This tutorial concerns a putative gamma-glutamylcyclotransferase from Desulfobulbales and a minibinder modelled against it. Every structure and every outcome below is a computational prediction, not a measurement.

Target sequence: MTHIFTYGSLMFEKVFNEVVHGDYQSCPGKVSGFVRRSILHEHYPAMLPGPVNSTIEGVLYLDIDLEDLTRLDEFEGSIYDRRGVRVMTENNIYASDAYVLRESYRNLASDQDWDPQKFEEHTIDQFLGTYFGFDR

Starting binder sequence: SDADAERLRERAEAFARRYRAAVDEYARRGLSNRQMRQDILIAKLELDELKEANPELGAELAAELKDEFIRELRERGIDSSSAEEILNQ

This is the structural model for those sequences.
């Protein structure tokens, strides 16, 4: 059982629920010391180490079971490491895992911040079609 | 230098082995479009590093490796359009 902090496409339940099979509680959360950048040629972001006061707001999903954690690992792909982070929420600080861009692949991240609102409004339906294999 | 050129050719051979194995895996398992696109992005970084290491020999090796990767995708009936777009930039 592992908490997962999401900051990109998985923040949105319509994406998350395409990947996981279980039902999980969630709440808004924030991490410090990271920046969120767009991945070159892709619609999803990477989280990378950044200035100590930089923050990313996202969604913390609680108590992910091992089977769904495997599904999330496979979905995110090999450019990330899943690693421990501290997530501040309204009421608590959680020890959680998050998908952080591997240092060797830092050049896949652009200098542009990734905008979750633009993703939700303009891109998410295309993303679902592209990455969940409706047209194989 | 001769030693540098040999090291560069060794890097290119390692690239070819890894990506040939990746194409075999795509054909066998039908890997997700997302993982395949990530492998293509990684390939682009590696090909650019070859070109930067030696603009003449590295560029020749990178072009050969790119053409081989795309050809192998096509031969296995795997959509090569992402590789063509990303690797030709």
């Amino acid at each position: 059982m592992t908490h997962i902090f999401t900051y990109g496409s998985l923040m949105f339940e319509k994406v998350f629920n395409e990947v996981v099979h279980g039902d999980y509680q969630s709440c808004p959360g924030k991490v410090s010391g990271f920046v969120r950048r767009s991945i070159l040629h892709e619609h999803y972001p990477a989280m990378l180490p950044g200035p100590v006061n930089s923050t990313i707001e996202g969604v913390l999903y609680l108590d992910i079971d091992l089977e769904d954690l495997t599904r999330l690992d496979e979905f995110e792909g090999s450019i990330y490491d899943r690693r421990g982070v501290r997530v501040m929420t309204e009421n608590n600080i959680y020890a959680s895992d998050a998908y952080v861009l591997r240092e060797s692949y830092r050049n896949l991240a652009s200098d542009q911040d990734w905008d979750p609102q633009k993703f939700e409004e303009h891109t998410i339906d295309q993303f679902l079609g592209t990455y969940f294999g409706f047209d194989r | 230098s001769d030693a540098d050129a040999e090291r560069l050719r060794e890097r290119a051979e390692a690239f070819a082995r890894r990506y040939r194995a990746a194409v075999d895996e795509y054909a066998r398992r039908g890997l997700s479009n997302r993982q395949m696109r990530q492998d293509i992005l990684i390939a682009k970084l590696e090909l650019d590093e070859l070109k930067e290491a030696n603009p003449e020999l590295g560029a020749e090796l990178a072009a050969e490796l790119k053409d081989e990767f795309i050809r192998e995708l096509r031969e296995r009936g795997i959509d090569s359009s992402s590789a063509e777009e990303i690797l030709n930039q």

Problem: The parent sequence is the best design so far, which at this point is the starting binder. A variant carries two mutations in binder helix 2, R34L and D39W. R34 packs on target residues Y44, F75, E76 and Y131, hydrogen-bonds to the backbone of F75 and E76, and forms a salt bridge with E76. D39 only grazes target S78. Following R34L and D39W, how does the binder compare with the parent sequence in its predicted binding to the target?

Solution: It is predicted to bind worse, so the parent sequence stays as it is. L34 keeps only F75 and Y131, and W39 finds no lasting contact. Nearby, binder N33 and Q35 lose their hydrogen bonds to T130 and S78. Leucine cannot replace arginine's charge and hydrogen bonds, which probably contributes, but the pair doesn't show how much each mutation matters.

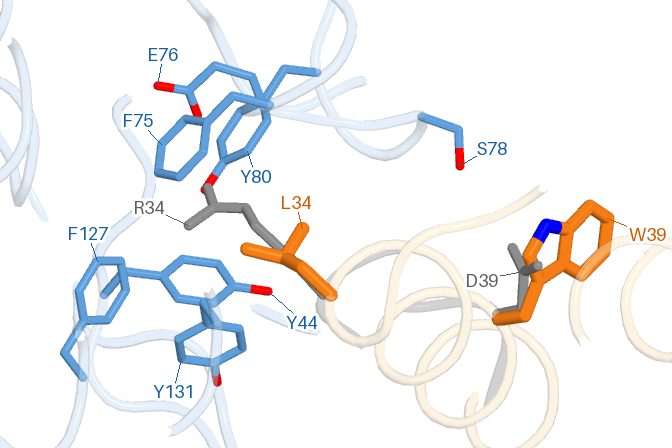
Close-up of R34L and D39W, with the old side chains in gray, the new ones in orange and target residues including Y44, F75, E76, S78 and Y131 in blue. The close-ups each come from a single predicted structure, whose polar contacts are dashed; the discussion ignores those that don't recur across predictions.

Problem: Now take Q38W, also in helix 2. Q38 hydrogen-bonds to target Y44 and to the backbone of E76 and S78, and it packs on G77 and I79. Does the Q38W variant lose predicted affinity for the target?

Solution: Yes, a large loss is predicted, and the mutation is dropped. The model no longer places the binder with confidence, so there are no new contacts to read. A likely reason is that tryptophan is much bulkier than glutamine and cannot reproduce its set of hydrogen bonds.

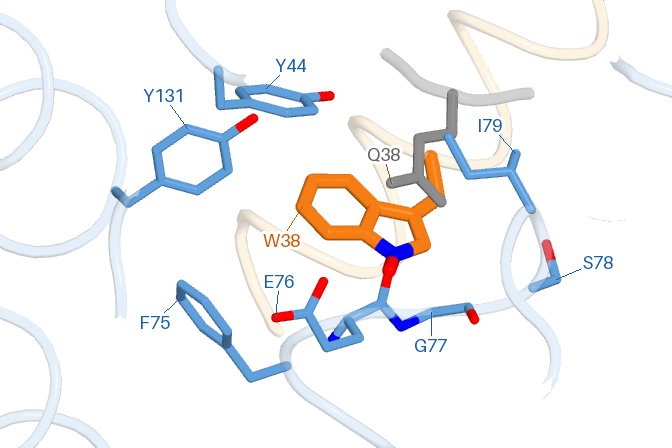
Close-up of Q38W with target residues Y44, F75, E76, G77, S78, I79 and Y131.

Problem: The next variant combines N33Y in helix 2 with E68Q in helix 3. N33 hydrogen-bonds to the backbone of target T130, while E68 has no lasting target contact. What is the expected binding outcome of N33Y and E68Q relative to the parent sequence?

Solution: Likely improved, so both mutations are carried forward into the parent sequence. Y33 gives up the hydrogen bond but packs on T130 and Y131, and binder L45 now also reaches Y105. Q68 still touches nothing steadily. The gain may come from the aromatic surface that tyrosine lays against T130 and Y131, though the two mutations are not tested apart.

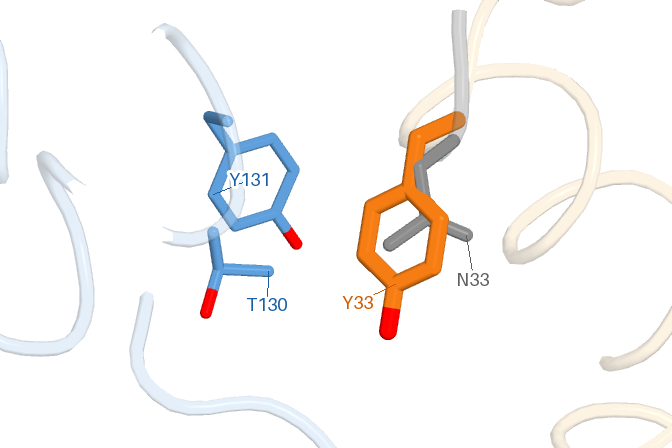
Close-up of N33Y with target residues T130 and Y131.

Problem: Consider L41Y, in the middle of helix 2. L41 packs on target H41, E42 and L108. Which label fits L41Y on the predictions: beneficial, detrimental or neutral?

Solution: Detrimental, by a large predicted margin, and the parent sequence is kept. No trustworthy placement of the binder emerges. Tyrosine is larger than leucine and carries a polar hydroxyl, so it may simply not fit where L41 sits.

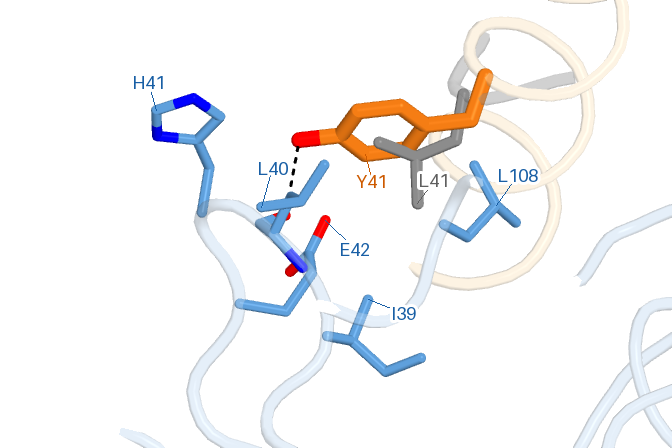
Close-up of L41Y with target residues I39, L40, H41, E42 and L108.

Problem: Two helix 2 mutations come together here, Q35Y and L41G. Q35 hydrogen-bonds to target S78, both to its side chain and to its backbone; L41 makes the contacts just described. Does this variant represent an improvement in predicted binding to the target?

Solution: No, a marked regression is predicted, and neither mutation is kept. Again the model cannot settle on a pose. Glycine has no side chain with which to pack on H41, E42 and L108, which could well hurt, but the contribution of Q35Y cannot be separated from it.

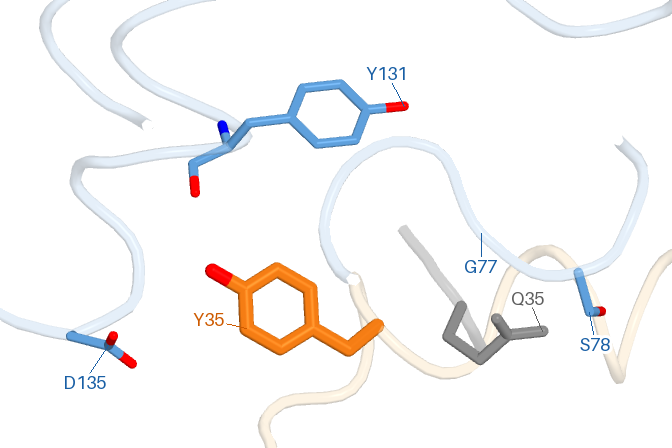
Close-up of Q35Y, laid onto the earlier design's pose, with target residues G77, S78, Y131 and D135.

Problem: Attention moves to helix 4, where I86 packs on target H41. The mutation is I86N. When comparing with the parent sequence, does the I86N version have improved predicted binding to the target?

Solution: No, predicted binding declines sharply, and I86 stays. N86 has only a glancing contact with H41. Binder R37 also shifts, trading its hydrogen bond to the H41 backbone and its packing on E42 for contacts with Y131, and Q38 loses its hydrogen bond to Y44. Small, polar asparagine probably offers H41 too little apolar surface.

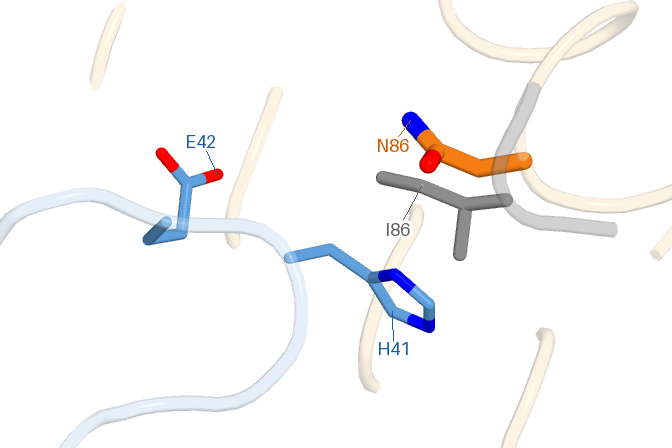
Close-up of I86N with target residues H41 and E42.

Problem: R34L returns, this time alone. In the parent sequence R34 still packs on target Y44, F75, E76 and Y131, hydrogen-bonds to the backbone of F75 and E76, and pairs with the charge of E76. Following R34L, how does the binder compare with the parent sequence in its predicted binding?

Solution: It is predicted to bind far worse, and the mutation is rejected. L34 still packs on all four residues, yet its hydrogen bonds and salt bridge are gone, as is the one between binder Q38 and Y44. The inference is that packing alone is not enough here: E76 is acidic, and leucine leaves its charge unanswered.

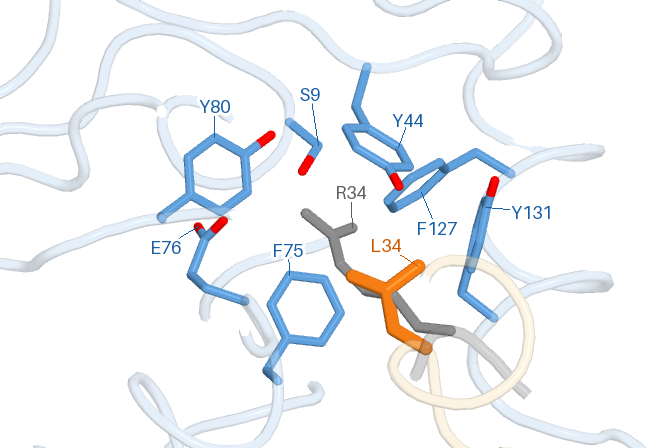
Close-up of R34L with target residues including Y44, F75, E76 and Y131.

Problem: Q38I puts a branched apolar side chain at position 38. Q38 now hydrogen-bonds to target Y44 and to the backbone of E76, S78 and I79, and it packs on G77 and I79. Does the Q38I variant lose predicted affinity for the target?

Solution: Yes, a large loss is predicted, and Q38 remains. The binder is no longer placed with confidence. Isoleucine's side chain cannot form hydrogen bonds, so all of those made by Q38 would go, a likely cause of the decline.

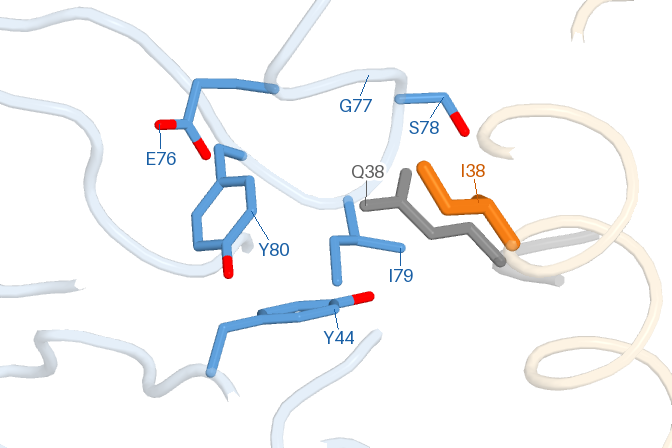
Close-up of Q38I with target residues Y44, E76, G77, S78, I79 and Y80.

Problem: This variant pairs D39Q in helix 2 with I86R in helix 4. D39 brushes against target S78, and I86 packs on H41. What is the expected binding outcome of D39Q and I86R relative to the parent sequence?

Solution: Likely much impaired, so neither mutation is carried forward. Q39 touches S78 as lightly as D39 did. R86 gains a hydrogen bond to the H41 backbone and a salt bridge with E42, but binder Q35 loses its hydrogen bonds to S78, and R37 stops packing on E42. Two arginines may now compete for the same acidic residue, though the mutations are not separated.

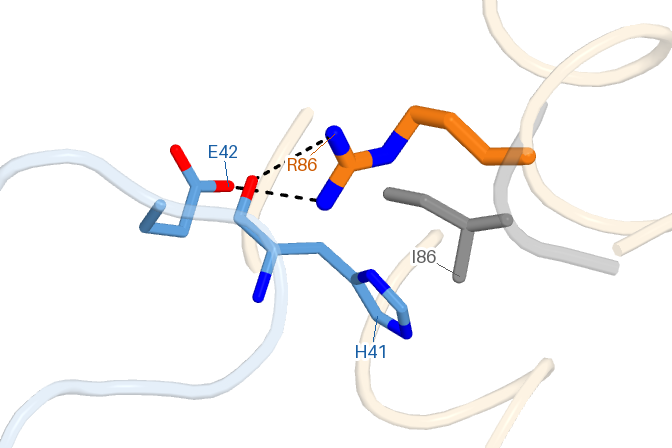
Close-up of I86R with target residues H41 and E42.

Problem: Position 41 comes up again, as L41Q. L41 packs on target H41, E42 and L108. Which label suits L41Q on the predictions: beneficial, detrimental or neutral?

Solution: Detrimental, and L41 is retained. Q41 hydrogen-bonds to the backbone of L40 and still packs on L108, but its contacts with H41 and E42 are lost. The new hydrogen bond apparently doesn't repay the lost packing.

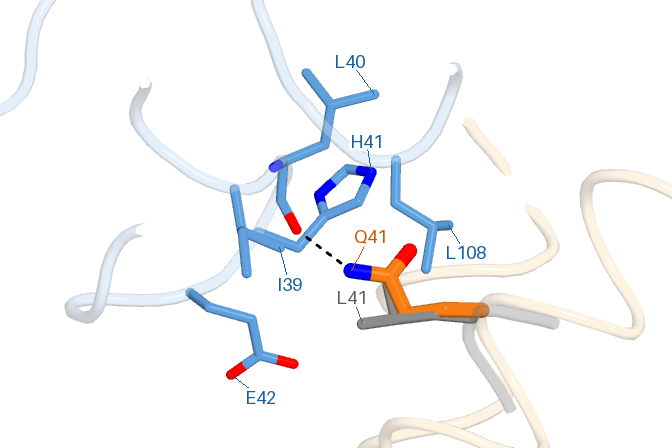
Close-up of L41Q with target residues I39, L40, H41, E42 and L108.

Problem: Further along helix 2, K44 lies near target H41 but scarcely touches it. The mutation is K44M. Does the K44M variant represent an improvement in predicted binding to the target?

Solution: Yes, a large improvement is predicted, and K44M joins N33Y and E68Q in the parent sequence. M44 packs on H41, and binder R37 now packs on Y131 as well. Methionine is apolar and uncharged, so it probably rests against H41 more readily than lysine does.

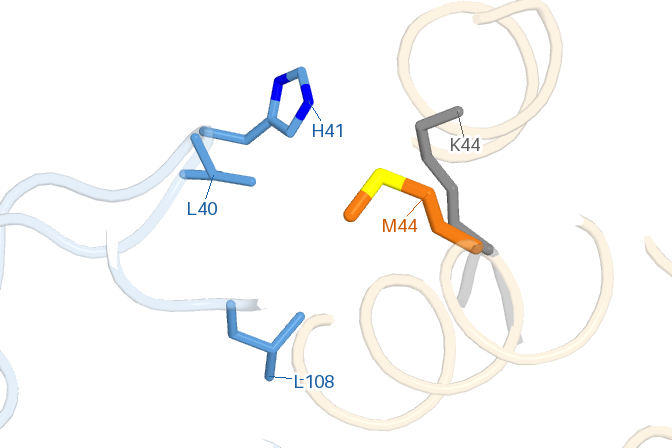
Close-up of K44M with target residues L40, H41 and L108.

Problem: R34K in helix 2 arrives with I86A in helix 4. R34 has its packing, backbone hydrogen bonds and salt bridge around target F75 and E76; I86 packs on H41. When comparing with the parent sequence, does this version have improved predicted binding?

Solution: No, predicted binding falls far, and both mutations are set aside. K34 keeps the packing and the salt bridge with E76 but not the hydrogen bonds to the backbone of F75 and E76. A86 still packs on H41. Elsewhere, binder I42 loses I79 and L45 loses Y105. Lysine has fewer hydrogen-bonding groups than arginine, and alanine is smaller than isoleucine; either could matter.

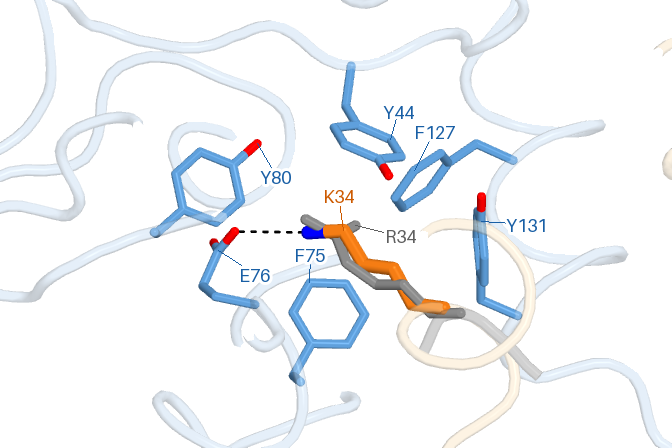
Close-up of R34K with target residues including Y44, F75, E76 and Y131.

Problem: L41I swaps one apolar side chain for another of the same size but different branching. L41 packs on target H41, E42 and L108. Following L41I, how does the binder compare with the parent sequence in its predicted binding?

Solution: It is predicted to bind far worse, so L41 stays. I41 keeps only L108, while binder R37 loses Y131 and L45 loses Y105. Since greasiness barely changes, the shape of leucine seems to be what matters.

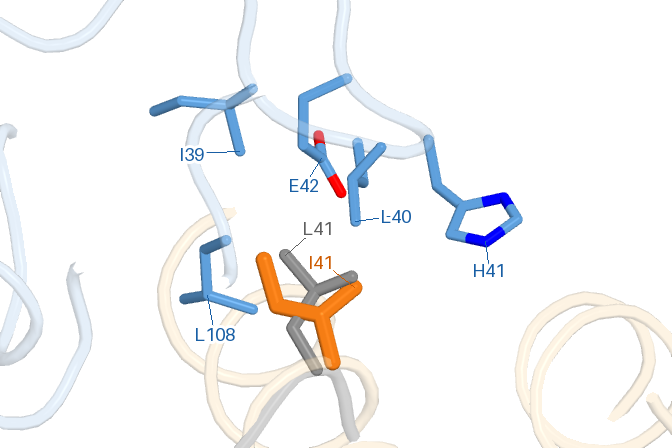
Close-up of L41I with target residues I39, L40, H41, E42 and L108.

Problem: Q35M acts on the helix 2 residue that hydrogen-bonds to the side chain and backbone of target S78. Does the Q35M variant lose predicted affinity for the target?

Solution: Yes, some affinity is predicted to be lost, and Q35 is kept. M35 merely skims E74, and binder R37 no longer packs on Y131. Methionine is a poor substitute for glutamine's hydrogen bonds to S78, which likely explains the loss.

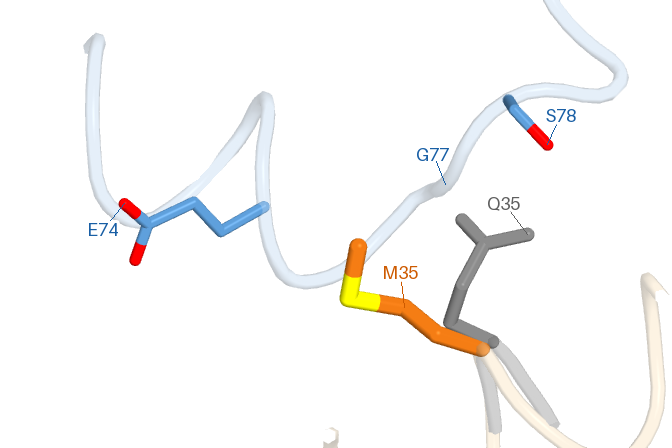
Close-up of Q35M with target residues E74, G77 and S78.

Problem: Two helix 2 mutations are made at once, Q35T and L45V. Q35 bonds to target S78 as before, and L45 packs on Y105, N107 and L108. What is the expected binding outcome relative to the parent sequence?

Solution: Likely much impaired; neither mutation is adopted. T35 has just a faint contact with E74, and V45 keeps only L108. Binder R34 and Q38 also lose some of their contacts with E76 and I79. Both new side chains are shorter, which may be why they reach less, but the blame cannot be divided.

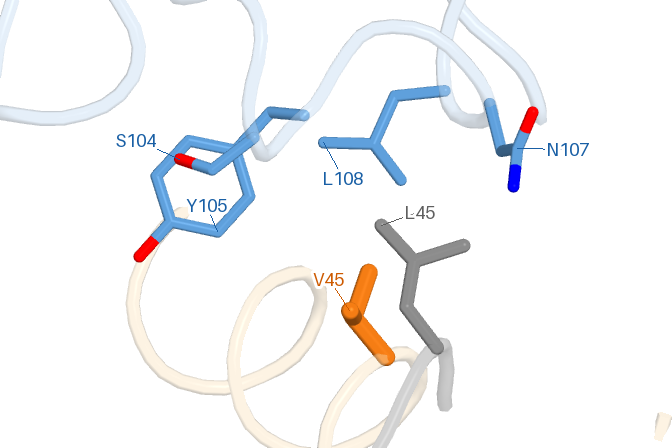
Close-up of L45V with target residues S104, Y105, N107 and L108.

Problem: Q38E exchanges an amide for an acid of nearly the same size. Q38 hydrogen-bonds to target Y44 and to the backbone of E76, S78 and I79, and it packs on G77 and I79. Which label fits Q38E on the predictions: beneficial, detrimental or neutral?

Solution: Detrimental, by a wide predicted margin, and Q38 is kept. E38 still packs on G77, S78 and I79 and hydrogen-bonds to S78 and I79, but it loses Y44 and the E76 backbone. Binder R34 also loses packing and a hydrogen bond at E76. A negative charge placed near acidic E76 is probably unwelcome.

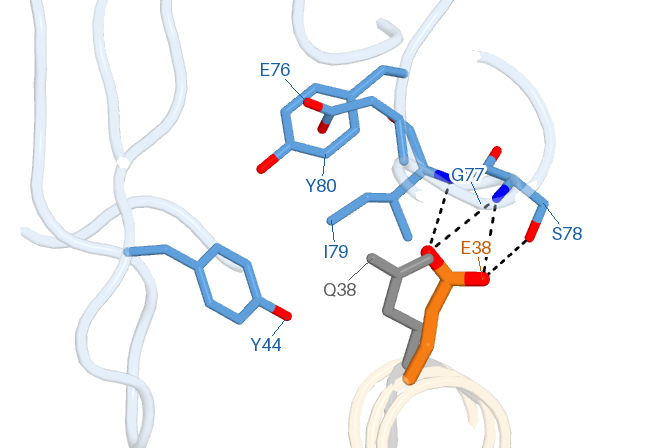
Close-up of Q38E with target residues Y44, E76, G77, S78, I79 and Y80.

Problem: S32 sits in the loop just before helix 2 and has no lasting contact with the target. The mutation is S32H. Does the S32H variant represent an improvement in predicted binding?

Solution: No; predicted binding is neither better nor worse, and the parent sequence is unchanged. H32 hydrogen-bonds to the backbone of target E74, while binder R37 stops packing on Y131. The gain and the loss may roughly cancel.

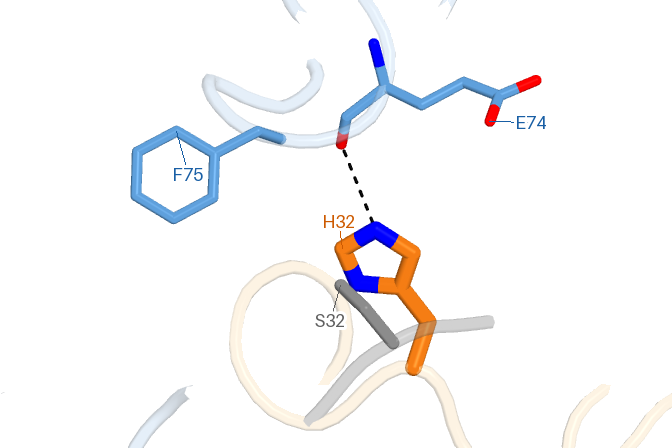
Close-up of S32H with target residues E74 and F75.

The best design overall is therefore the starting binder with N33Y, E68Q and K44M, predicted to bind far better than the start.

Final binder sequence: SDADAERLRERAEAFARRYRAAVDEYARRGLSYRQMRQDILIAMLELDELKEANPELGAELAAELKDQFIRELRERGIDSSSAEEILNQ

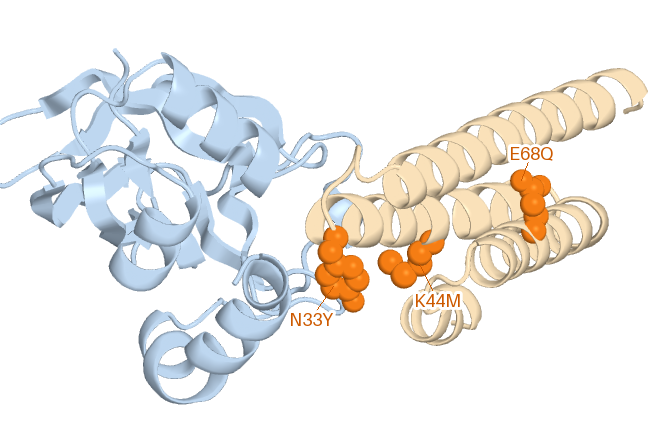
The whole final complex, with the target in pale blue, the binder in pale orange and the side chains that differ from the start as orange spheres.

What does this target want from a binder? The predictions favor one helix, helix 2, carrying most of the interface, with I86 of helix 4 supporting it at target H41. Position 34 wants arginine: leucine alone fails despite similar packing, and lysine fails too, though only in company with I86A. Position 38 wants glutamine, as bulky, apolar and acidic replacements all fare far worse. Position 35 also favors glutamine, with methionine the one clean test. Position 41 wants leucine specifically, since tyrosine, glutamine and even isoleucine lose ground. Position 44 favors apolar methionine against H41, and position 33 probably favors tyrosine near T130 and Y131, with the caveat that it came with E68Q. At position 86, keep isoleucine; asparagine alone is costly, while arginine and alanine were tried only in pairs. Above all, avoid trading away hydrogen bonds around E76 and S78 for greasy surface, and avoid adding negative charge beside E76.